# A nanobody against a copper/zinc superoxide dismutase domain

The target is a Burkholderiales protein containing a superoxide dismutase copper/zinc binding domain: MPDAESAVAVLRTADGREAGKVTLVEVPSGVRLVVEATGLTPGQHGFHIHTNGACEAAPDATTGKSVAFGAAGGHFDPHATKHHGAPGDAPTHSHAGELPNLVADANGRATLQYVNAHVTLAPGPGSVAGRSLIVHADPDDYTTNPAGNSGPRVLCGRIEVAGAK

The starting binder is a 117-residue nanobody: EVQLVESGGGLVQPGGSLTLSCAASGFTSGIIFMAWYRQAPGKKRELVAYIFYDGSTDYMKSVKGRFTISRDNAKNSVYLQMNSLRAEDTAVYYCAALNFDSIGLYWGQGTLVTVSS

The site lies mostly on β-strands, where the target's Val25, Val27 and Val34 form a hydrophobic patch among the polar Ser6, Lys21, Arg32 and Gln113. The nanobody's CDR1 and CDR2 loops cover the valines, while CDR3 reaches target Ser6 and Lys21. Numbering is sequential along each chain and follows no antibody scheme.

All structures and binding outcomes here come from computation rather than experiment. Each mutant is built on, and compared with, the best design so far, called the working design.

## Mutant 1

Once tyrosine 53 is changed to phenylalanine, predicted binding stays about the same. The tyrosine packs against target Gln113 and hydrogen-bonds to it, whereas phenylalanine only grazes it, suggesting that these contacts add little here. The starting sequence remains the working design.

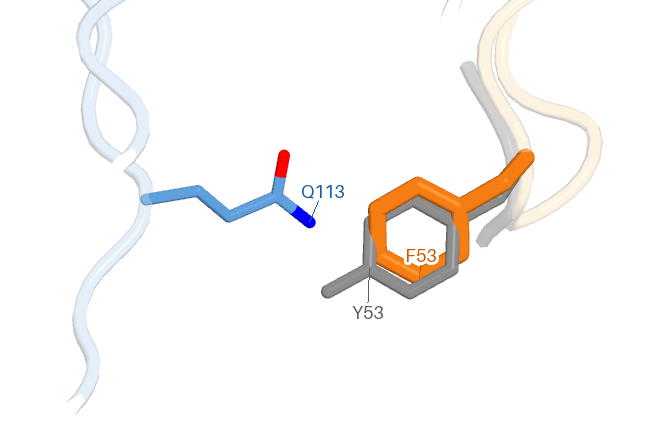
Tyrosine 53 to phenylalanine beside target Gln113, with the old side chain gray, the new one orange and the target blue. Only one of the repeated predictions is pictured each time, with dashes for its possible hydrogen bonds; a bond that most other predictions lack is treated as absent in the text.

## Mutant 2

With leucine 98 to asparagine and aspartate 101 to glutamate, the modelled binder appears to bind more tightly. Position 98 trades packing against target Thr23 for a hydrogen bond to Ser6. Glu101, one methylene longer than aspartate, turns a marginal contact with target Lys21 into a salt bridge.

Elsewhere, binder Phe52, Asp54 and Phe100 gain contacts with target Val25, Gln113 and Lys21, respectively. Packing against target Pro28 is lost, as is binder Tyr50's hydrogen bond to target Arg32. Either mutation could account for the gain, and both are carried forward.

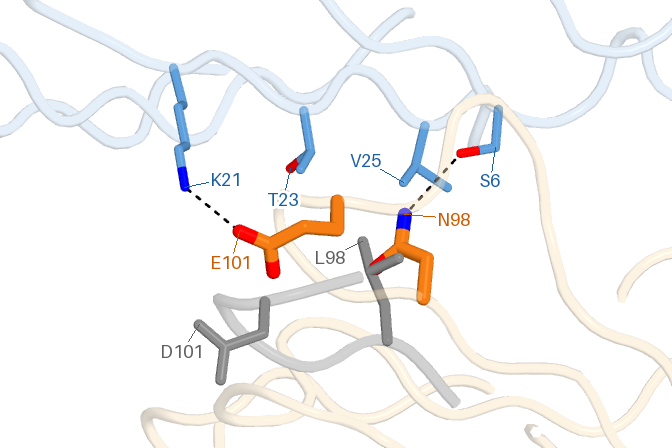
Leucine 98 to asparagine and aspartate 101 to glutamate, with target Ser6, Lys21, Thr23 and Val25.

## Mutant 3

Isoleucine 32 to leucine with serine 56 to leucine is predicted to make a far worse binder. In the working design, Ile32 rests against target Val34 and Ser56 hydrogen-bonds to target Arg32. The mutant cannot be placed reliably on the target, so its contacts offer no explanation. The pair is set aside.

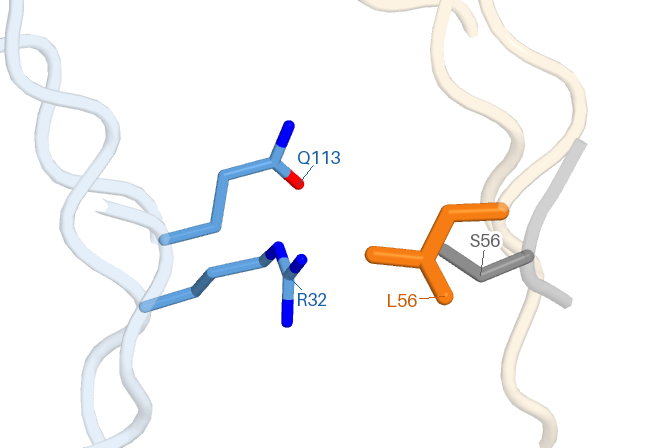
Serine 56 to leucine, near target Arg32 and Gln113.

## Mutant 4

Computed binding for asparagine 98 to tyrosine with phenylalanine 100 to lysine is much weaker, and neither is kept. Asn98 bonds to target Ser6, while Phe100 lies across target Lys21, Val22, Thr23, Val34 and Glu36. No dependable complex emerges, but a flexible, charged lysine is plausibly a poor substitute for that ring, and tyrosine may crowd position 98.

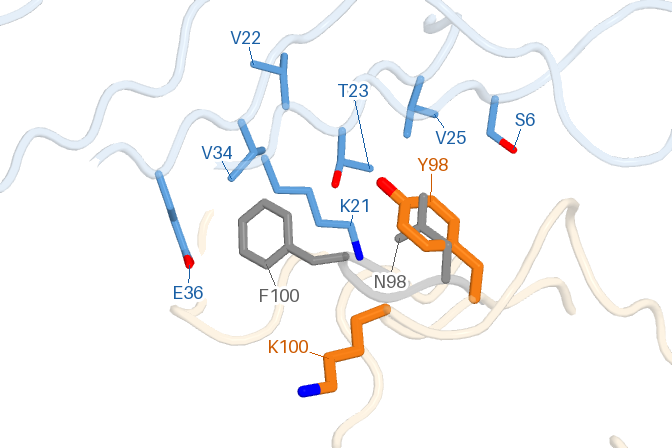
Phenylalanine 100 to lysine and asparagine 98 to tyrosine, with target residues including Ser6, Lys21 and Val34.

## Mutant 5

Following leucine 105 to histidine, the target is expected to be bound about as well as before. Leucine packs against target Glu5 and Ser6. Histidine keeps only the Ser6 packing but adds hydrogen bonds there, one involving backbone. These may merely offset the lost packing and the cost of shedding water. Leu105 stays.

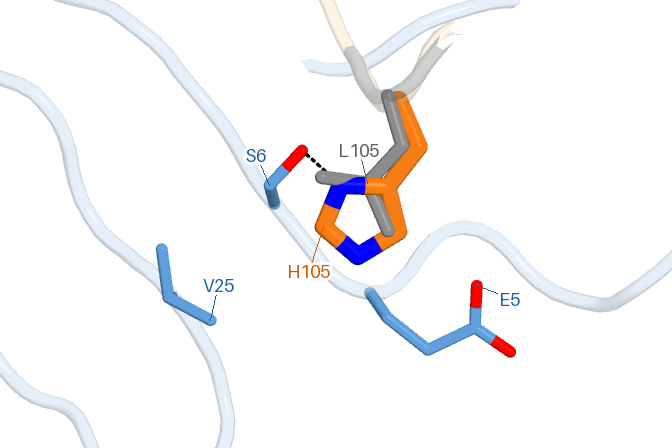
Leucine 105 to histidine, with target Glu5, Ser6 and Val25.

## Mutant 6

Once tyrosine 50 to asparagine and phenylalanine 52 to asparagine are introduced, predicted binding is far looser, with no well-defined complex. Tyr50 covers target Val27, and Phe52 covers target Val25, Arg32 and Val34. Small polar amides probably cannot bury this largely hydrophobic surface, and both rings are retained.

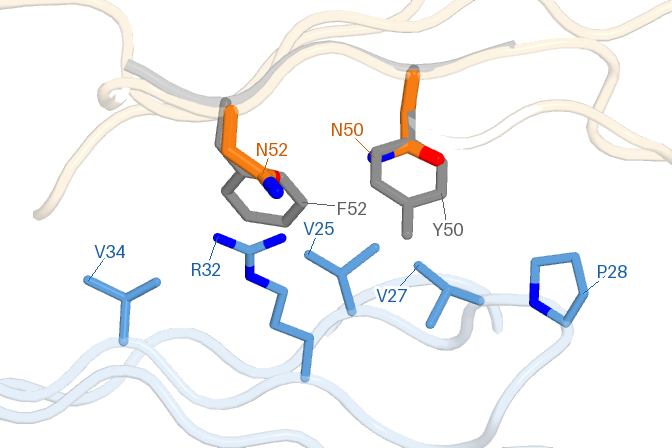
Tyrosine 50 and phenylalanine 52 to asparagine, overlaid on the working design's pose, near target Val25, Val27, Arg32 and Val34.

## Mutant 7

With phenylalanine 52 to aspartate and serine 102 to phenylalanine, the modelled binder appears to bind much less tightly and is dropped. Its placement is uncertain. Aspartate would put a charge where Phe52 meets the target's valines, a likely penalty, although a large ring replacing Ser102, which only brushes target Val8, could also contribute.

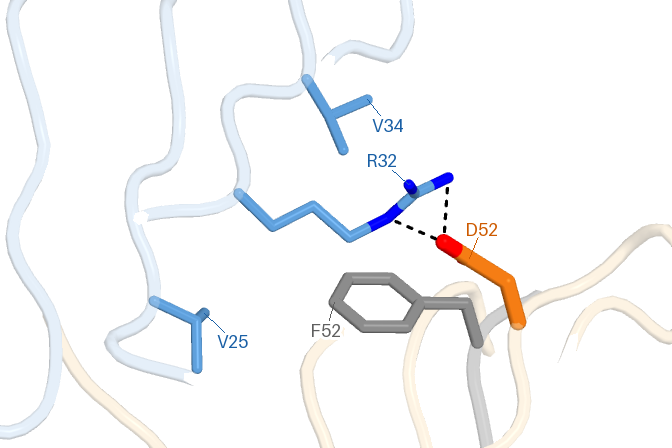
Phenylalanine 52 to aspartate, with target Val25, Arg32 and Val34.

## Mutant 8

Phenylalanine 52 to tryptophan with glutamate 101 to aspartate makes a far poorer predicted binder, without a trustworthy structure. Shortening Glu101 may break its salt bridge to target Lys21. Because the starting design accommodates aspartate, however, a poor fit of the larger indole among target Val25, Arg32 and Val34 is also suspected. Neither mutation is adopted.

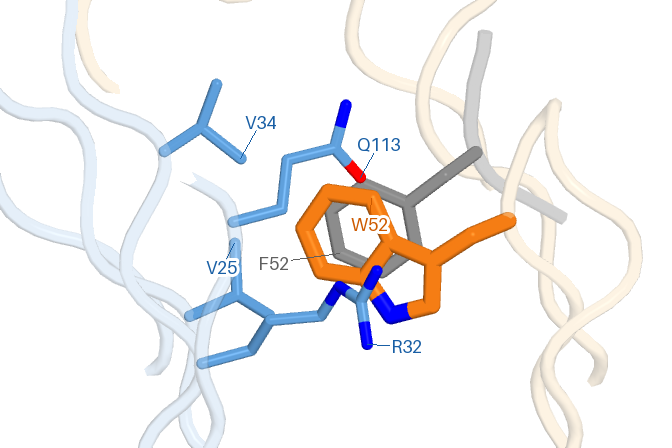
Phenylalanine 52 to tryptophan, with target Val25, Arg32, Val34 and Gln113.

## Mutant 9

For tyrosine 53 to lysine with serine 56 to glycine, computation gives much weaker binding, and both are discarded. Tyr53 contacts target Val34 and Gln113, and Ser56 bonds to target Arg32. The new contacts are unresolved, but lysine may forfeit the ring's packing, and glycine may loosen the loop.

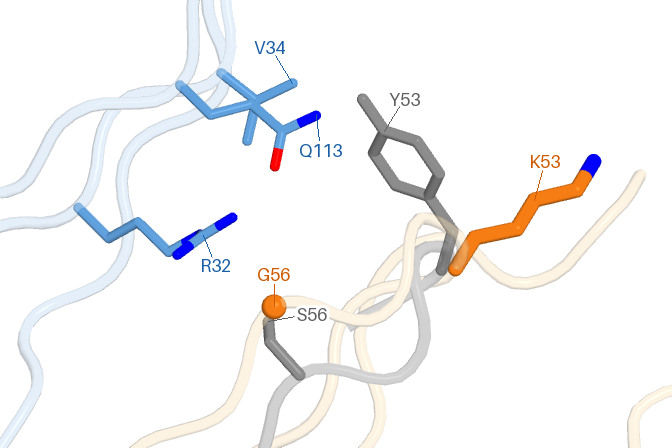
Tyrosine 53 to lysine and serine 56 to glycine, with target Arg32, Val34 and Gln113.

## Mutant 10

Following tyrosine 53 to phenylalanine and glycine 104 to aspartate, expected binding is far worse than the working design's, and the pair is rejected. No reliable arrangement is found. Phenylalanine lacks the hydroxyl that bonds to target Gln113, a loss tolerated in mutant 1. Gly104 skims target Ser6 and Ala162, where a charged side chain may not fit.

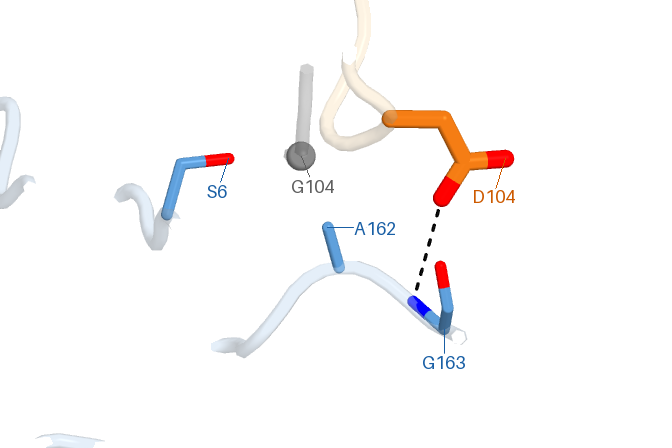
Glycine 104 to aspartate, with target Ser6, Ala162 and Gly163.

## Mutant 11

Once glutamate 101 to phenylalanine and isoleucine 103 to leucine are made, the binder is predicted to hold far more loosely, in no clear orientation. Phenylalanine cannot form Glu101's salt bridge to target Lys21. Ile103 nestles against target Val8, Glu160, Val161 and Ala162, a fit that leucine's different branching may disturb. Neither is kept.

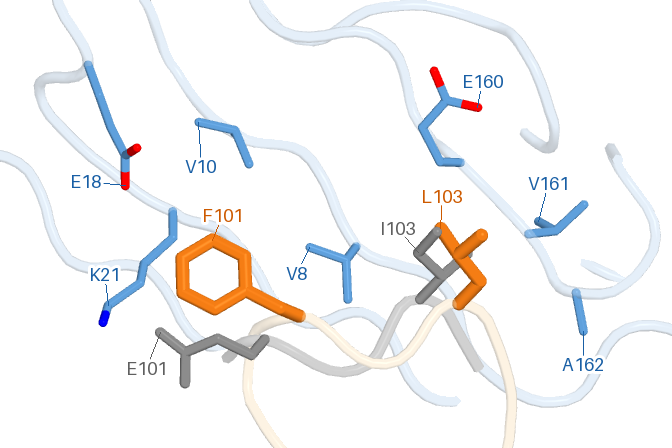
Isoleucine 103 to leucine and glutamate 101 to phenylalanine, with target residues including Val8, Lys21 and Val161.

## Mutant 12

With serine 56 to tryptophan and serine 102 to methionine, modelled binding appears much weaker, so both serines stay. Ser56 bonds to target Arg32, and Ser102 lightly touches target Val8. Added bulk at either position could obstruct the approach, but the complex is too uncertain to show which.

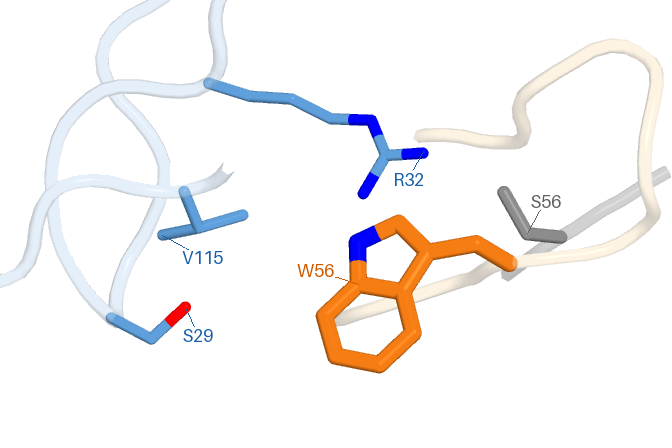
Serine 56 to tryptophan, with target Ser29, Arg32 and Val115.

## Mutant 13

Leucine 105 to phenylalanine is predicted to give a worse binder and is not adopted. Leucine lies against target Glu5 and Ser6, while phenylalanine's contacts cannot be assigned. Since histidine is tolerated, the difficulty may be a larger ring that offers no compensating side-chain hydrogen bond.

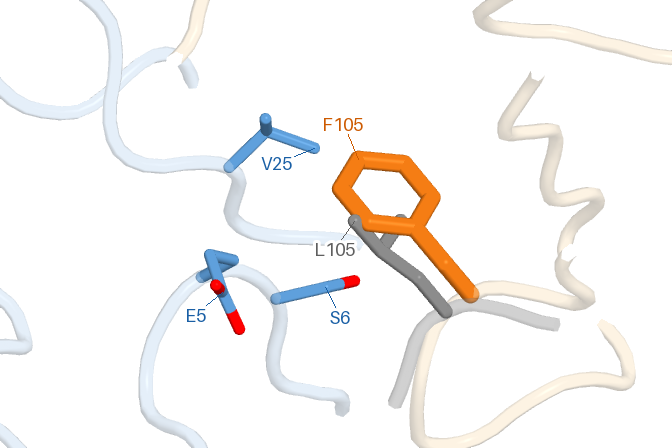
Leucine 105 to phenylalanine, with target Glu5, Ser6 and Val25.

## Mutant 14

Computed binding for isoleucine 103 to arginine is far weaker, with no convincing placement. Although target Glu160 offers an opposite charge, isoleucine's other partners, target Val8, Val161 and Ala162, are nonpolar and probably suit a compact hydrocarbon better. Ile103 remains.

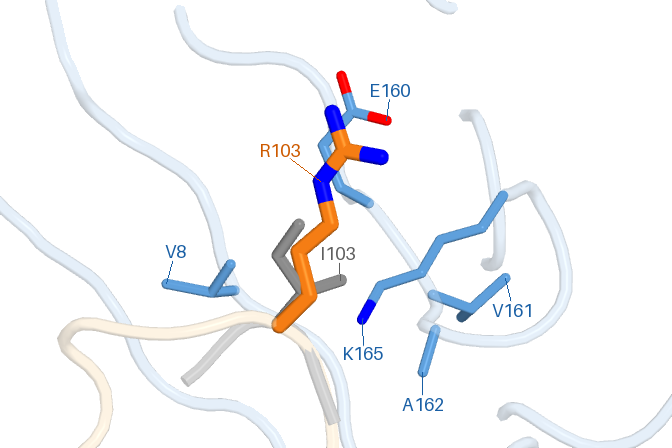
Isoleucine 103 to arginine, overlaid on the working design's pose, near target Val8, Glu160, Val161 and Ala162.

## Mutant 15

Following asparagine 98 to glutamine and glycine 104 to valine, the target is expected to be bound much less well, and neither is retained. Asn98 bonds to target Ser6, which Gly104 also approaches. The mutant's geometry is unsettled, but both replacements are larger and may crowd that strand.

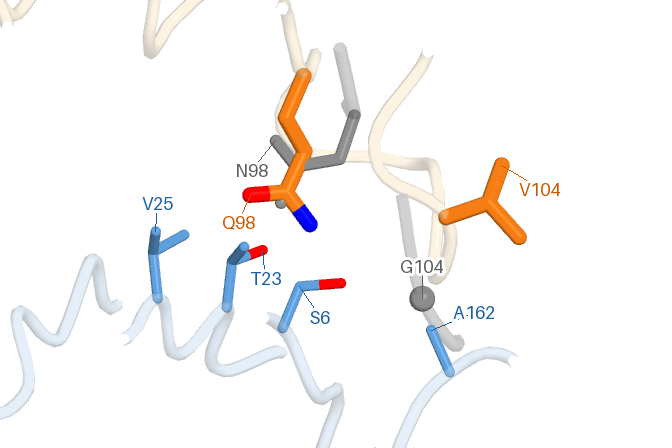
Asparagine 98 to glutamine and glycine 104 to valine, with target Ser6, Thr23, Val25 and Ala162.

## Mutant 16

Once tyrosine 53 to phenylalanine is made alone in the current working design, predicted binding is tighter, and the mutation is carried forward. The hydrogen bond to target Gln113 disappears, but the ring stays packed against target Val34 and Gln113. That packing is absent in mutant 1, which may explain the different outcome. The result also points to Asp104 as the liability in mutant 10.

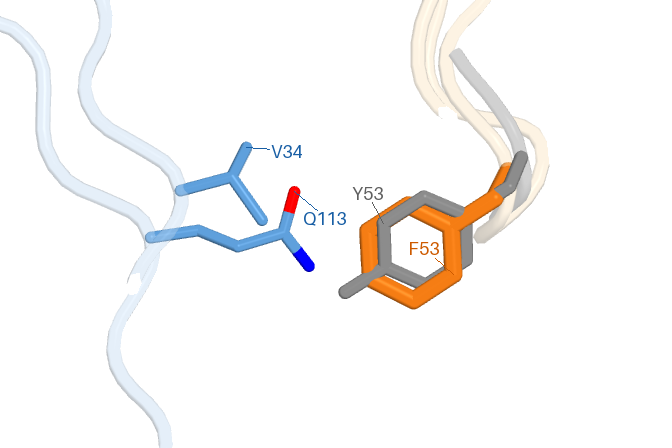
Tyrosine 53 to phenylalanine, with target Val34 and Gln113.

## Mutant 17

With serine 56 to leucine and phenylalanine 100 to tryptophan, the modelled binder appears to bind more tightly, and both join the working design. Leu56 replaces a hydrogen bond to target Arg32 with packing. Trp100 keeps target Lys21, Val22, Val34 and Glu36 as partners and exchanges Thr23 for Val35. Binder Gly104 gains a backbone hydrogen bond to target Ser6, while binder Asp54 loses its bond to target Gln113.

Greater nonpolar burial may underlie the gain, though neither mutation can be credited alone. Leucine's acceptance here casts suspicion on the position 32 change in mutant 3.

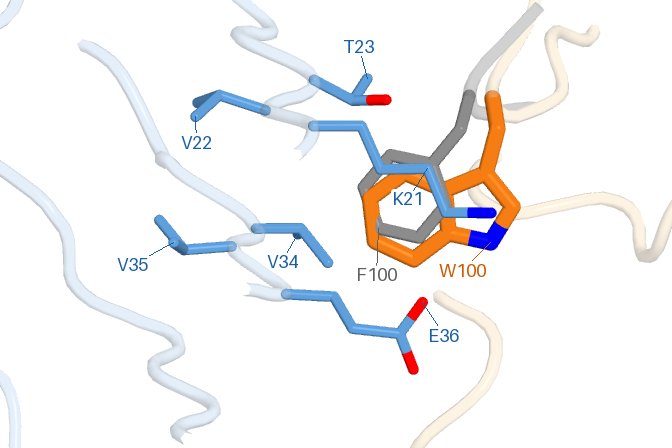
Phenylalanine 100 to tryptophan, with target Lys21, Val22, Thr23, Val34, Val35 and Glu36.

## Mutant 18

Asparagine 98 to leucine, a reversion, is predicted to make a far worse binder, so Asn98 stays. In this background, either residue makes only glancing contact with target Ser6, Thr23 and Val25, leaving no local explanation.

Elsewhere, binder Trp100 loses packing against target Lys21 and Val22, and binder Ile103 loses its backbone pairing with target Ala7. A shift in CDR3 may therefore outweigh two gains: a salt bridge from binder Arg45 to target Glu5, and a backbone hydrogen bond from Trp100 to target Lys21.

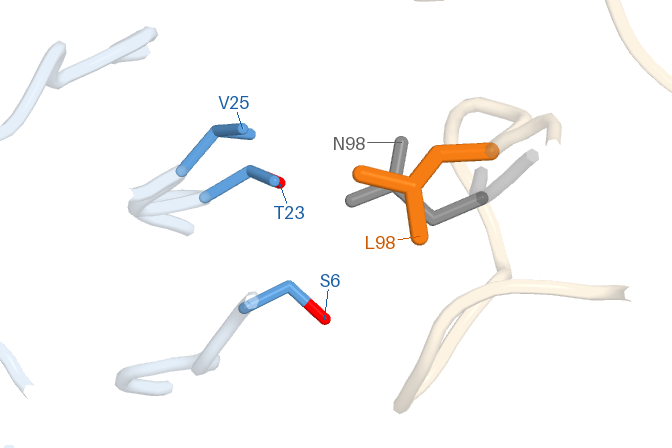
Asparagine 98 to leucine, with target Ser6, Thr23 and Val25.

## What the target asks of a binder

The best design overall is mutant 17, whose changes from the start are Phe53, Leu56, Asn98, Trp100 and Glu101. Its predicted binding is far better than the starting design's, and its interface is modelled with moderate confidence.

Final sequence: EVQLVESGGGLVQPGGSLTLSCAASGFTSGIIFMAWYRQAPGKKRELVAYIFFDGLTDYMKSVKGRFTISRDNAKNSVYLQMNSLRAEDTAVYYCAANNWESIGLYWGQGTLVTVSS

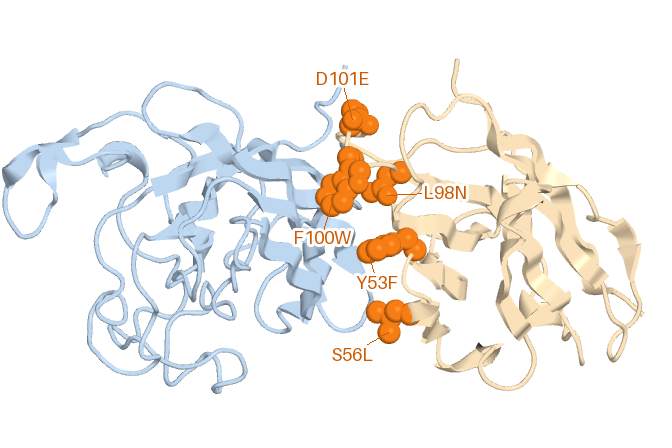
The final complex, with the target pale blue, the binder pale orange and side chains that differ from the start as orange spheres.

The predictions favor hydrophobic cover for the target's valine patch, supplied by binder Ile32, Phe33, Tyr50, Phe52 and Phe53. Beside them, binder Asp54 pairs with the charge of target Arg32 while Leu56 packs against it.

In CDR3, they favor a broad aromatic ring at 100, isoleucine at 103, glycine at 104 and leucine or histidine at 105. In the final design, these last three positions form backbone hydrogen bonds with target Ser6 and Ala7. Asparagine is preferred at 98 despite little direct contact, whereas glutamate's contribution at 101 is never isolated.

The predictions disfavor arginine at 103, aspartate at 104 and phenylalanine at 105. Less certainly, because those mutations come in pairs, they also disfavor polar or charged replacements for the interface's aromatic rings and a larger ring at 52.